The target is an addiction module toxin of the RelE/StbE family, from the Parcubacteria group.

Target sequence: MLSVHYHKNFKKQFKRLPKNIQNKFGMKLAAFLSESYSMELNNHSLTGEWRGHRSIDITGDIRAVYKIENETNLLVAIGSHNQLYK

Starting nanobody, numbered sequentially along the chain: QVQLQESGGGLVQPGGSLRLSCAASGRTFSSYAMGWFRQAPGKGREFVASILAELDLTDYTDSVKGRFTISRDNAKNTMYLQMNNLKPEDTATYYCARSLTNVLARRESDMDHWGQGTQVTVSS

Computed backbone of the complex, before any changes:
Amino acid sequence: MLSVHYHKNFKKQFKRLPKNIQNKFGMKLAAFLSESYSMELNNHSLTGEWRGHRSIDITGDIRAVYKIENETNLLVAIGSHNQLYK
Amino acid sequence: QVQLQESGGGLVQPGGSLRLSCAASGRTFSSYAMGWFRQAPGKGREFVASILAELDLTDYTDSVKGRFTISRDNAKNTMYLQMNNLKPEDTATYYCARSLTNVLARRESDMDHWGQGTQVTVSS
Repeated sequence: MLSVHYHKNFKKQFKRLPKNIQNKFGMKLAAFLSESYSMELNNHSLTGEWRGHRSIDITGDIRAVYKIENETNLLVAIGSHNQLYK
Repeated sequence: QVQLQESGGGLVQPGGSLRLSCAASGRTFSSYAMGWFRQAPGKGREFVASILAELDLTDYTDSVKGRFTISRDNAKNTMYLQMNNLKPEDTATYYCARSLTNVLARRESDMDHWGQGTQVTVSS
């Protein structure tokens, strides 16, 4: 199991989210640790400017974006579909 | 090398309060998920609460929600568990624990370091 790290950009975006969404992220990340590709996470590769990154669903609209870097799961961004994929 | 030391346990009447402390040495507290587990005689060790300080997230088992509060003081490298409105069923040895996964941890198997435990006894 690869460890998890949080990029400064992720932490900045995360702090701006409502508390209930922050709590949902915590639950989703725990599920990710147990089974990274579980159906509830909708874990999938991204294309375009996010090539080399993956997305997991936090809510119906909120996504967390990560990549594998130096054998770790690095969380790089979190936000709504519109905020992430403009 | 990390060492965890619990303190603050004791004997208390039902309805009373206690605050447990978990002092950590030799590391940055904010870089790890930490938690409290408890073990009653004859039972397995069960999850009580966890905190991920880096994101300021907390989680609790249902039976303690609204009564227990996990917190941290990064300057002192110390985690706390404030236990209010204690009940006889809260009687257990309480352990603090650390996870290297840097994620809110709920399972005993997620933890790689454990304290020695502190006894909490709630009795009339």

All structures and binding outcomes here are computer predictions, not measurements.

## Mutant 1

Problem: Suppose we introduce Leu55→Asn/Leu104→Gly into the nanobody. What happens to predicted binding?

Solution: It falls sharply, and no reliable complex emerges. Leu55, in CDR2, nestles among the target's Tyr6, Phe10, Lys11, Phe14 and Phe25, a largely aromatic pocket that probably suits polar Asn poorly. Leu104, in CDR3, only grazes the target's Gly26 and Ala30. Leu55 is the likelier cause, though this pair cannot establish that.

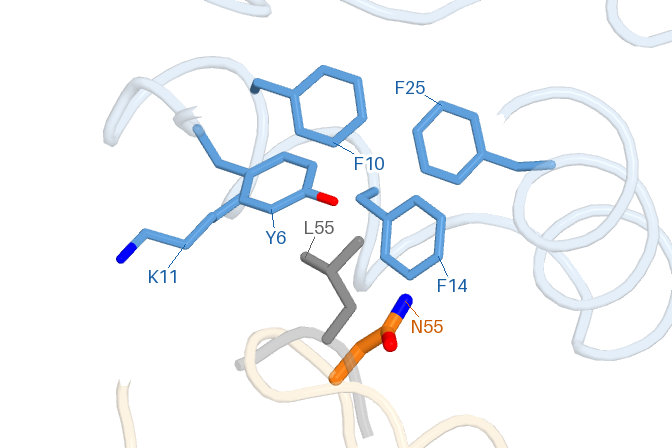
Leu55→Asn overlaid on the earlier pose near Tyr6, Phe10, Phe14 and Phe25, with the old side chain gray, the new one orange and target residues blue. Throughout, dashed lines are the polar contacts of just the one model drawn; the discussion ignores those that don't recur across predictions.

## Mutant 2

Problem: Is Leu55→Gln predicted to outperform the best design so far?

Solution: No, it underperforms badly, again without a dependable pose. Gln is longer than Asn but also ends in an amide. Burying that group among the target's aromatic rings probably costs hydrogen bonds to water that the pocket cannot replace.

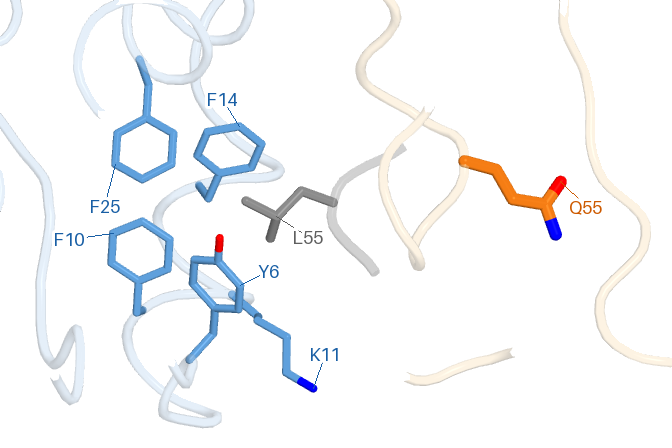
Leu55→Gln overlaid on the earlier pose, with the target's Tyr6, Phe10, Phe14 and Phe25.

## Mutant 3

Problem: Does Glu54→Val/Leu57→Ala improve predicted binding?

Solution: No, it is a large regression, with no trustworthy pose. Glu54 lies against the target's Tyr6 and Lys11 and forms a salt bridge with the lysine, while Leu57 covers the target's Phe14 and Gln22. Val has no charge and Ala little reach, so either loss, or both, could be responsible.

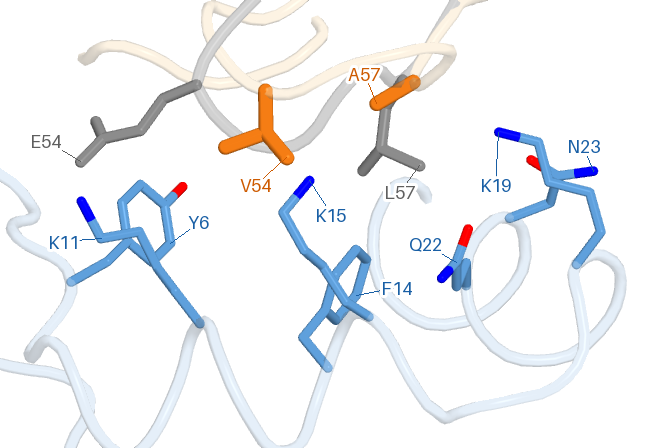
Glu54→Val/Leu57→Ala overlaid on the earlier pose, with the target's Tyr6, Lys11, Phe14 and Gln22.

## Mutant 4

Problem: What is the predicted outcome of Leu55→Asn alone?

Solution: A large reduction, with no settled binding mode. This substitution is enough to reproduce the failure of Mutant 1, whose Gly104 remains unjudged. Asn is close to Leu in size, which points to polarity as the trouble.

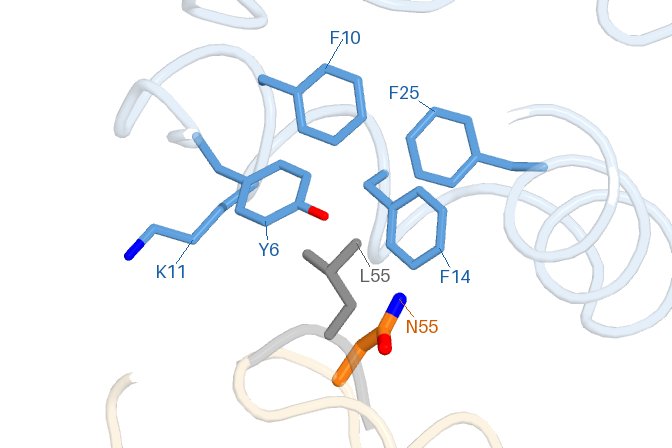
Leu55→Asn overlaid on the earlier pose, with the target's Tyr6, Phe10, Phe14 and Phe25.

## Mutant 5

Problem: Is Asp56→Arg/Thr101→Pro a stronger or weaker predicted binder than the best design so far?

Solution: Weaker. Asp56 makes a backbone hydrogen bond with the target's Lys19. Arg instead bonds to the target's Gln22 and brings positive charge near Lys19, probably unfavorably. Pro101 gives up the contact Thr made with the target's Leu33.

The pose also shifts. Glu54 gains a salt bridge to the target's Lys15 but leaves Tyr6, and Leu57 reaches the target's Tyr6 and Phe25 while Leu55 loses Phe10 and Phe25. Neither substitution can be blamed alone.

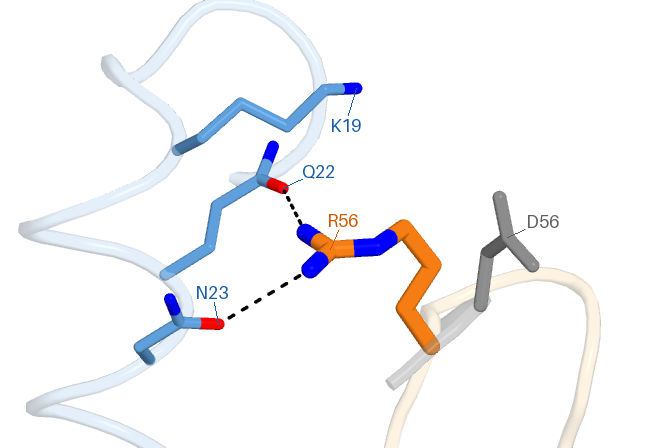
Asp56→Arg with the target's Lys19, Gln22 and Asn23.

## Mutant 6

Problem: Suppose we introduce Leu55→Ile/Asn102→Phe. What happens to predicted binding?

Solution: It decreases. Ile55 keeps the aromatic contacts but loses the target's Lys11. Asn102 lies against the target's Tyr6 and hydrogen-bonds with it and with the backbone of Val4, both strand residues. Phe, whose ring cannot replace an amide, touches only the target's Ser3.

In the shifted pose, the binder's Leu52, Asp56 and Val103 lose their links to the target's Tyr6, Lys19 and Val4 respectively, although Thr58 gains a hydrogen bond to Lys19. A loosened grip on the strand is a plausible cause.

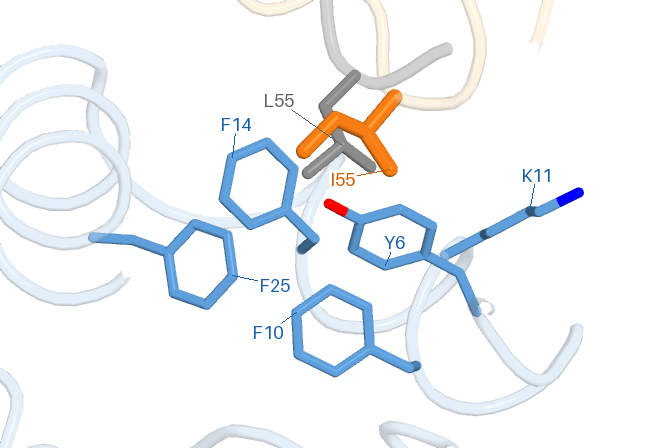
Leu55→Ile with the target's Tyr6, Phe10, Lys11, Phe14 and Phe25.

## Mutant 7

Problem: Is Leu55→Met/Val103→Leu predicted to outperform the best design so far?

Solution: No, it does far worse and cannot be placed reliably. Val103 fits against the target's Val4, Leu29 and Leu33, between strand and helix. Both substitutions stay hydrophobic, so shape may be the issue: Met is longer and more flexible than Leu, and Leu bulkier than Val.

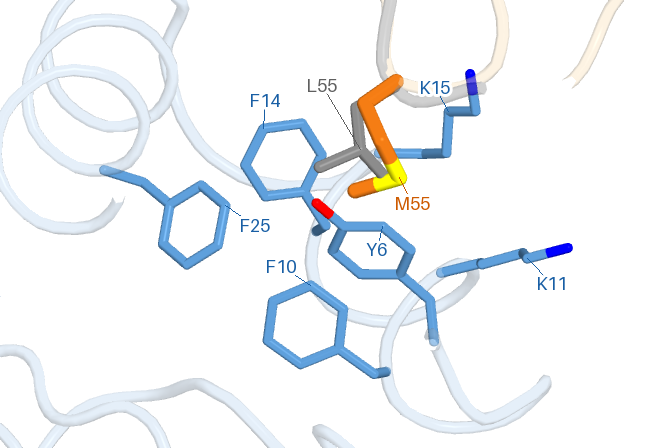
Leu55→Met with the target's Tyr6, Phe10, Phe14 and Phe25.

## Mutant 8

Problem: Does Asp56→Asn/Ala105→Asn improve predicted binding?

Solution: Yes, and this becomes the best design so far. Asn56 keeps the backbone hydrogen bond to the target's Lys19, an interaction that needs no side-chain charge. Position 105 has no persistent target contact before or after. The contacts do not explain the gain or show which substitution supplies it.

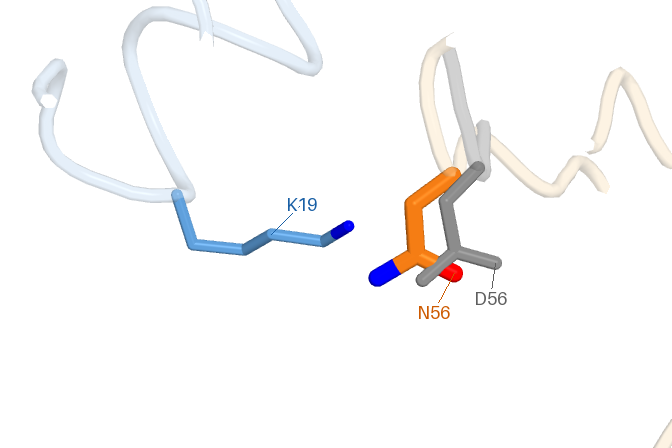
Asp56→Asn beside the target's Lys19.

## Mutant 9

Problem: What is the predicted outcome of Leu100→Lys?

Solution: No meaningful shift, so it is not carried forward. Neither Leu nor Lys at this CDR3 position stays in contact with the target, which probably explains the tolerance. Neighboring Thr101 loses the target's Leu33 at no evident cost.

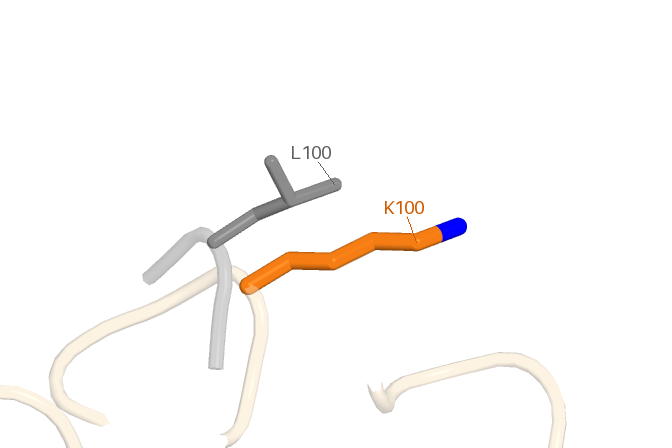
Leu100→Lys, with no target residue near enough to draw.

## Mutant 10

Problem: Is Leu57→Phe/Leu104→Phe a stronger or weaker predicted binder than the best design so far?

Solution: Weaker. Phe57 retains the target's Phe14 and Gln22 and adds Asn23, while Phe104 merely brushes the target's Gly26 in place of Ala30. Meanwhile, Leu55 loses the target's Phe25, and Asn56 its bond to Lys19. The bulkier rings may unsettle CDR2, though their effects cannot be separated.

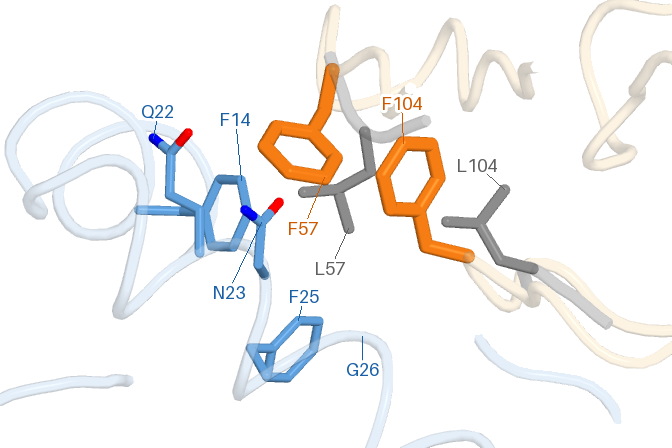
Leu57→Phe/Leu104→Phe with the target's Phe14, Gln22, Asn23 and Gly26.

## Mutant 11

Problem: Suppose we introduce Glu54→Val/Leu57→Ala again, now with Asn56 and Asn105 present. What happens to predicted binding?

Solution: It drops steeply, with no credible pose. The two asparagines apparently cannot make up for removing both the salt bridge to the target's Lys11 and the hydrophobic cover over its Phe14.

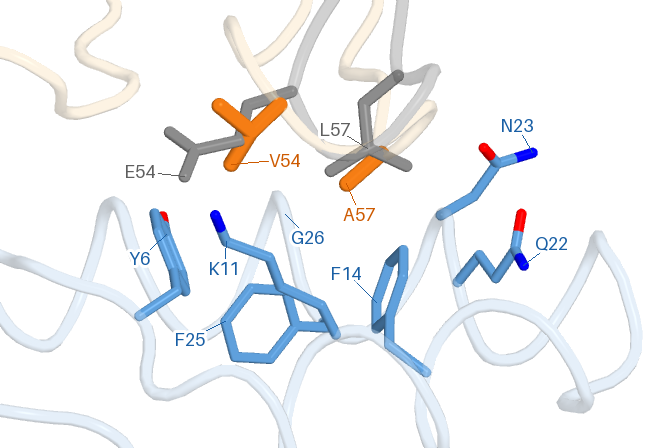
Glu54→Val/Leu57→Ala overlaid on the earlier pose, with the target's Tyr6, Lys11, Phe14 and Gln22.

## Mutant 12

Problem: Is Asp110→Ala/Asp112→Ala predicted to outperform the best design so far?

Solution: Yes, it does, and both alanines are kept. Neither CDR3 position holds a lasting target contact before or after, and Leu55 even loses the target's Phe25. Removing the negative charges might alter the loop's conformation, but the contacts offer no explanation.

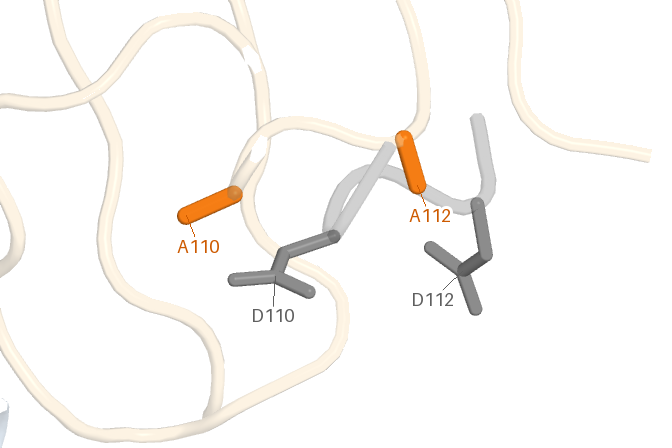
Asp110→Ala/Asp112→Ala, with no target residue near enough to draw.

## Mutant 13

Problem: Does Leu104→Ile improve predicted binding?

Solution: Yes, and it joins the best design so far. Like Leu, Ile only skims the target's Gly26 and Ala30. The difference appears in CDR2, where Thr58 gains hydrogen bonds to the target's Lys19, including a backbone bond. Ile branches closer to the backbone and may subtly adjust CDR3 and the overall fit, an indirect effect.

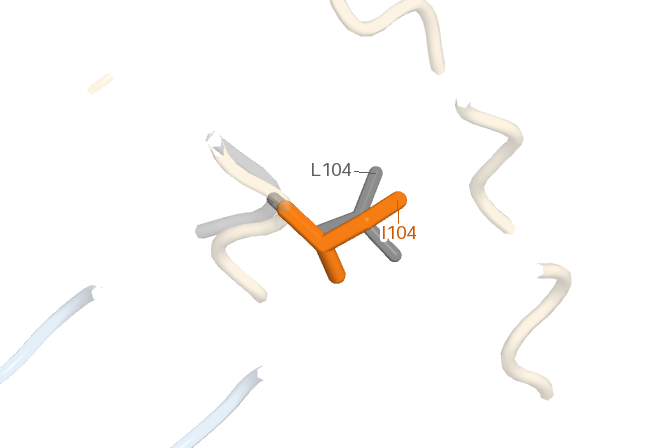
Leu104→Ile, with no target residue near enough to draw.

## Mutant 14

Problem: What is the predicted outcome of Glu54→Gly/Leu55→Phe?

Solution: A large reduction, leaving the pose uncertain. Gly removes the side chain that pairs with the target's Lys11 and rests on Tyr6. Phe may be too large for the space Leu fills among the target's Tyr6, Phe10, Lys11 and Phe14. Either could account for the result.

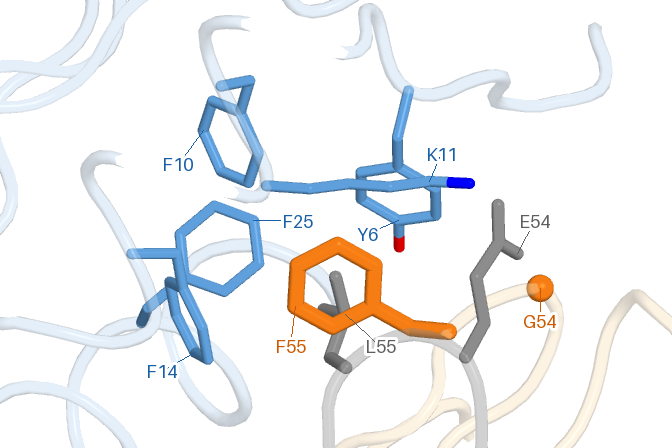
Glu54→Gly/Leu55→Phe with the target's Tyr6, Phe10, Lys11 and Phe14.

## Mutant 15

Problem: Is Leu55→Asn/Ile104→Met a stronger or weaker predicted binder than the best design so far?

Solution: Much weaker, with no convincing complex. Asn again puts an amide into the aromatic pocket, which was sufficient in Mutant 4. That leaves little to conclude about Met replacing the lightly engaged Ile104.

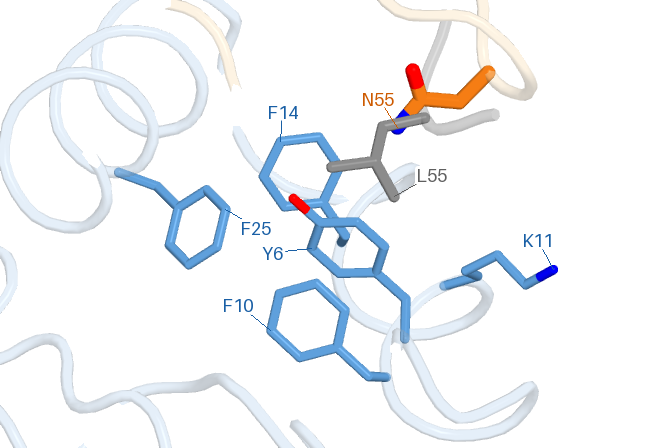
Leu55→Asn overlaid on the earlier pose, with the target's Tyr6, Phe10, Phe14 and Phe25.

## Mutant 16

Problem: Suppose we introduce Asn105→Phe. What happens to predicted binding?

Solution: It decreases. Asn105 by now grazes the target's Ala30, whereas Phe presses against both Ala30 and Leu33. However, Thr101 loses the target's Leu33, and Thr58 its backbone bond to Lys19. Since Mutant 9 tolerates the first loss, the ring may do its harm by nudging the wider interface.

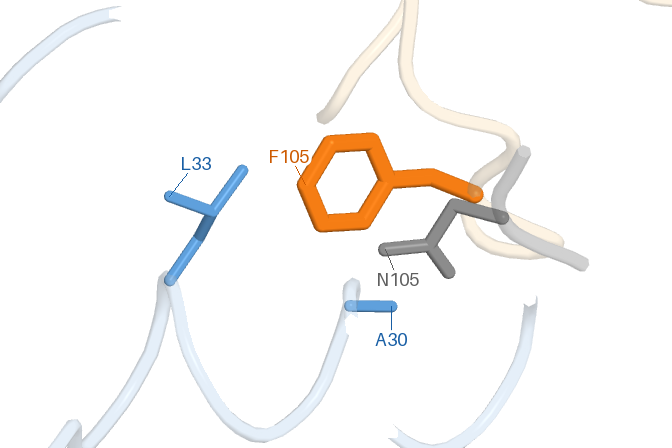
Asn105→Phe with the target's Ala30 and Leu33.

## What this target wants

The best design overall is Mutant 13, which carries Asp56→Asn/Leu104→Ile/Ala105→Asn/Asp110→Ala/Asp112→Ala. It has a confidently modelled interface and is predicted to bind far better than the starting nanobody.

Final sequence: QVQLQESGGGLVQPGGSLRLSCAASGRTFSSYAMGWFRQAPGKGREFVASILAELNLTDYTDSVKGRFTISRDNAKNTMYLQMNNLKPEDTATYYCARSLTNVINRRESAMAHWGQGTQVTVSS

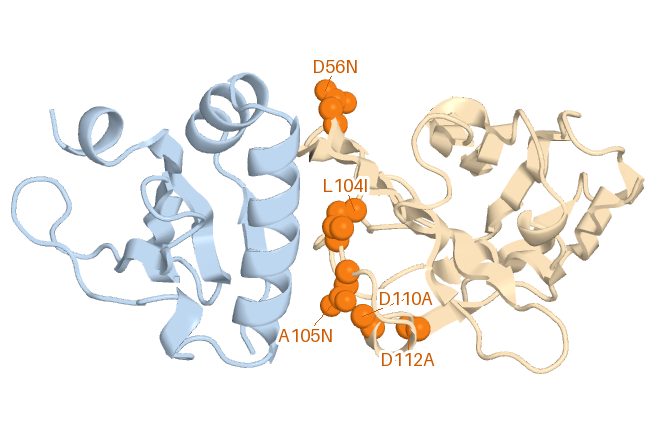
The final complex, with the target pale blue, the binder pale orange and side chains that differ from the start as orange spheres.

In CDR2, the predictions favor hydrophobic Leu55 in the pocket formed by the target's Tyr6, Phe10, Lys11 and Phe14. Around it, they favor acidic Glu54 opposite the target's Lys11, Leu52 against Tyr6, a medium-sized aliphatic Leu57 over Phe14 and Gln22, and Thr58 hydrogen-bonding to Lys19. In CDR3, they favor polar Asn102 along the target's strand and compact Val103 against its Val4, Leu29, Ala30 and Leu33, with Thr101 alongside. Of these binder positions, only 55 is tested alone, so the others are less certain.

The predicted gains come from the margins: Ile at 104, the Asn pair at 56 and 105, and the Ala pair at 110 and 112. The predictions disfavor amides at 55 and Phe at 105. With less certainty, they also argue against positive charge near the target's Lys19, removing the Glu54 salt bridge, and bulkier side chains at 55, 57 and 102–104.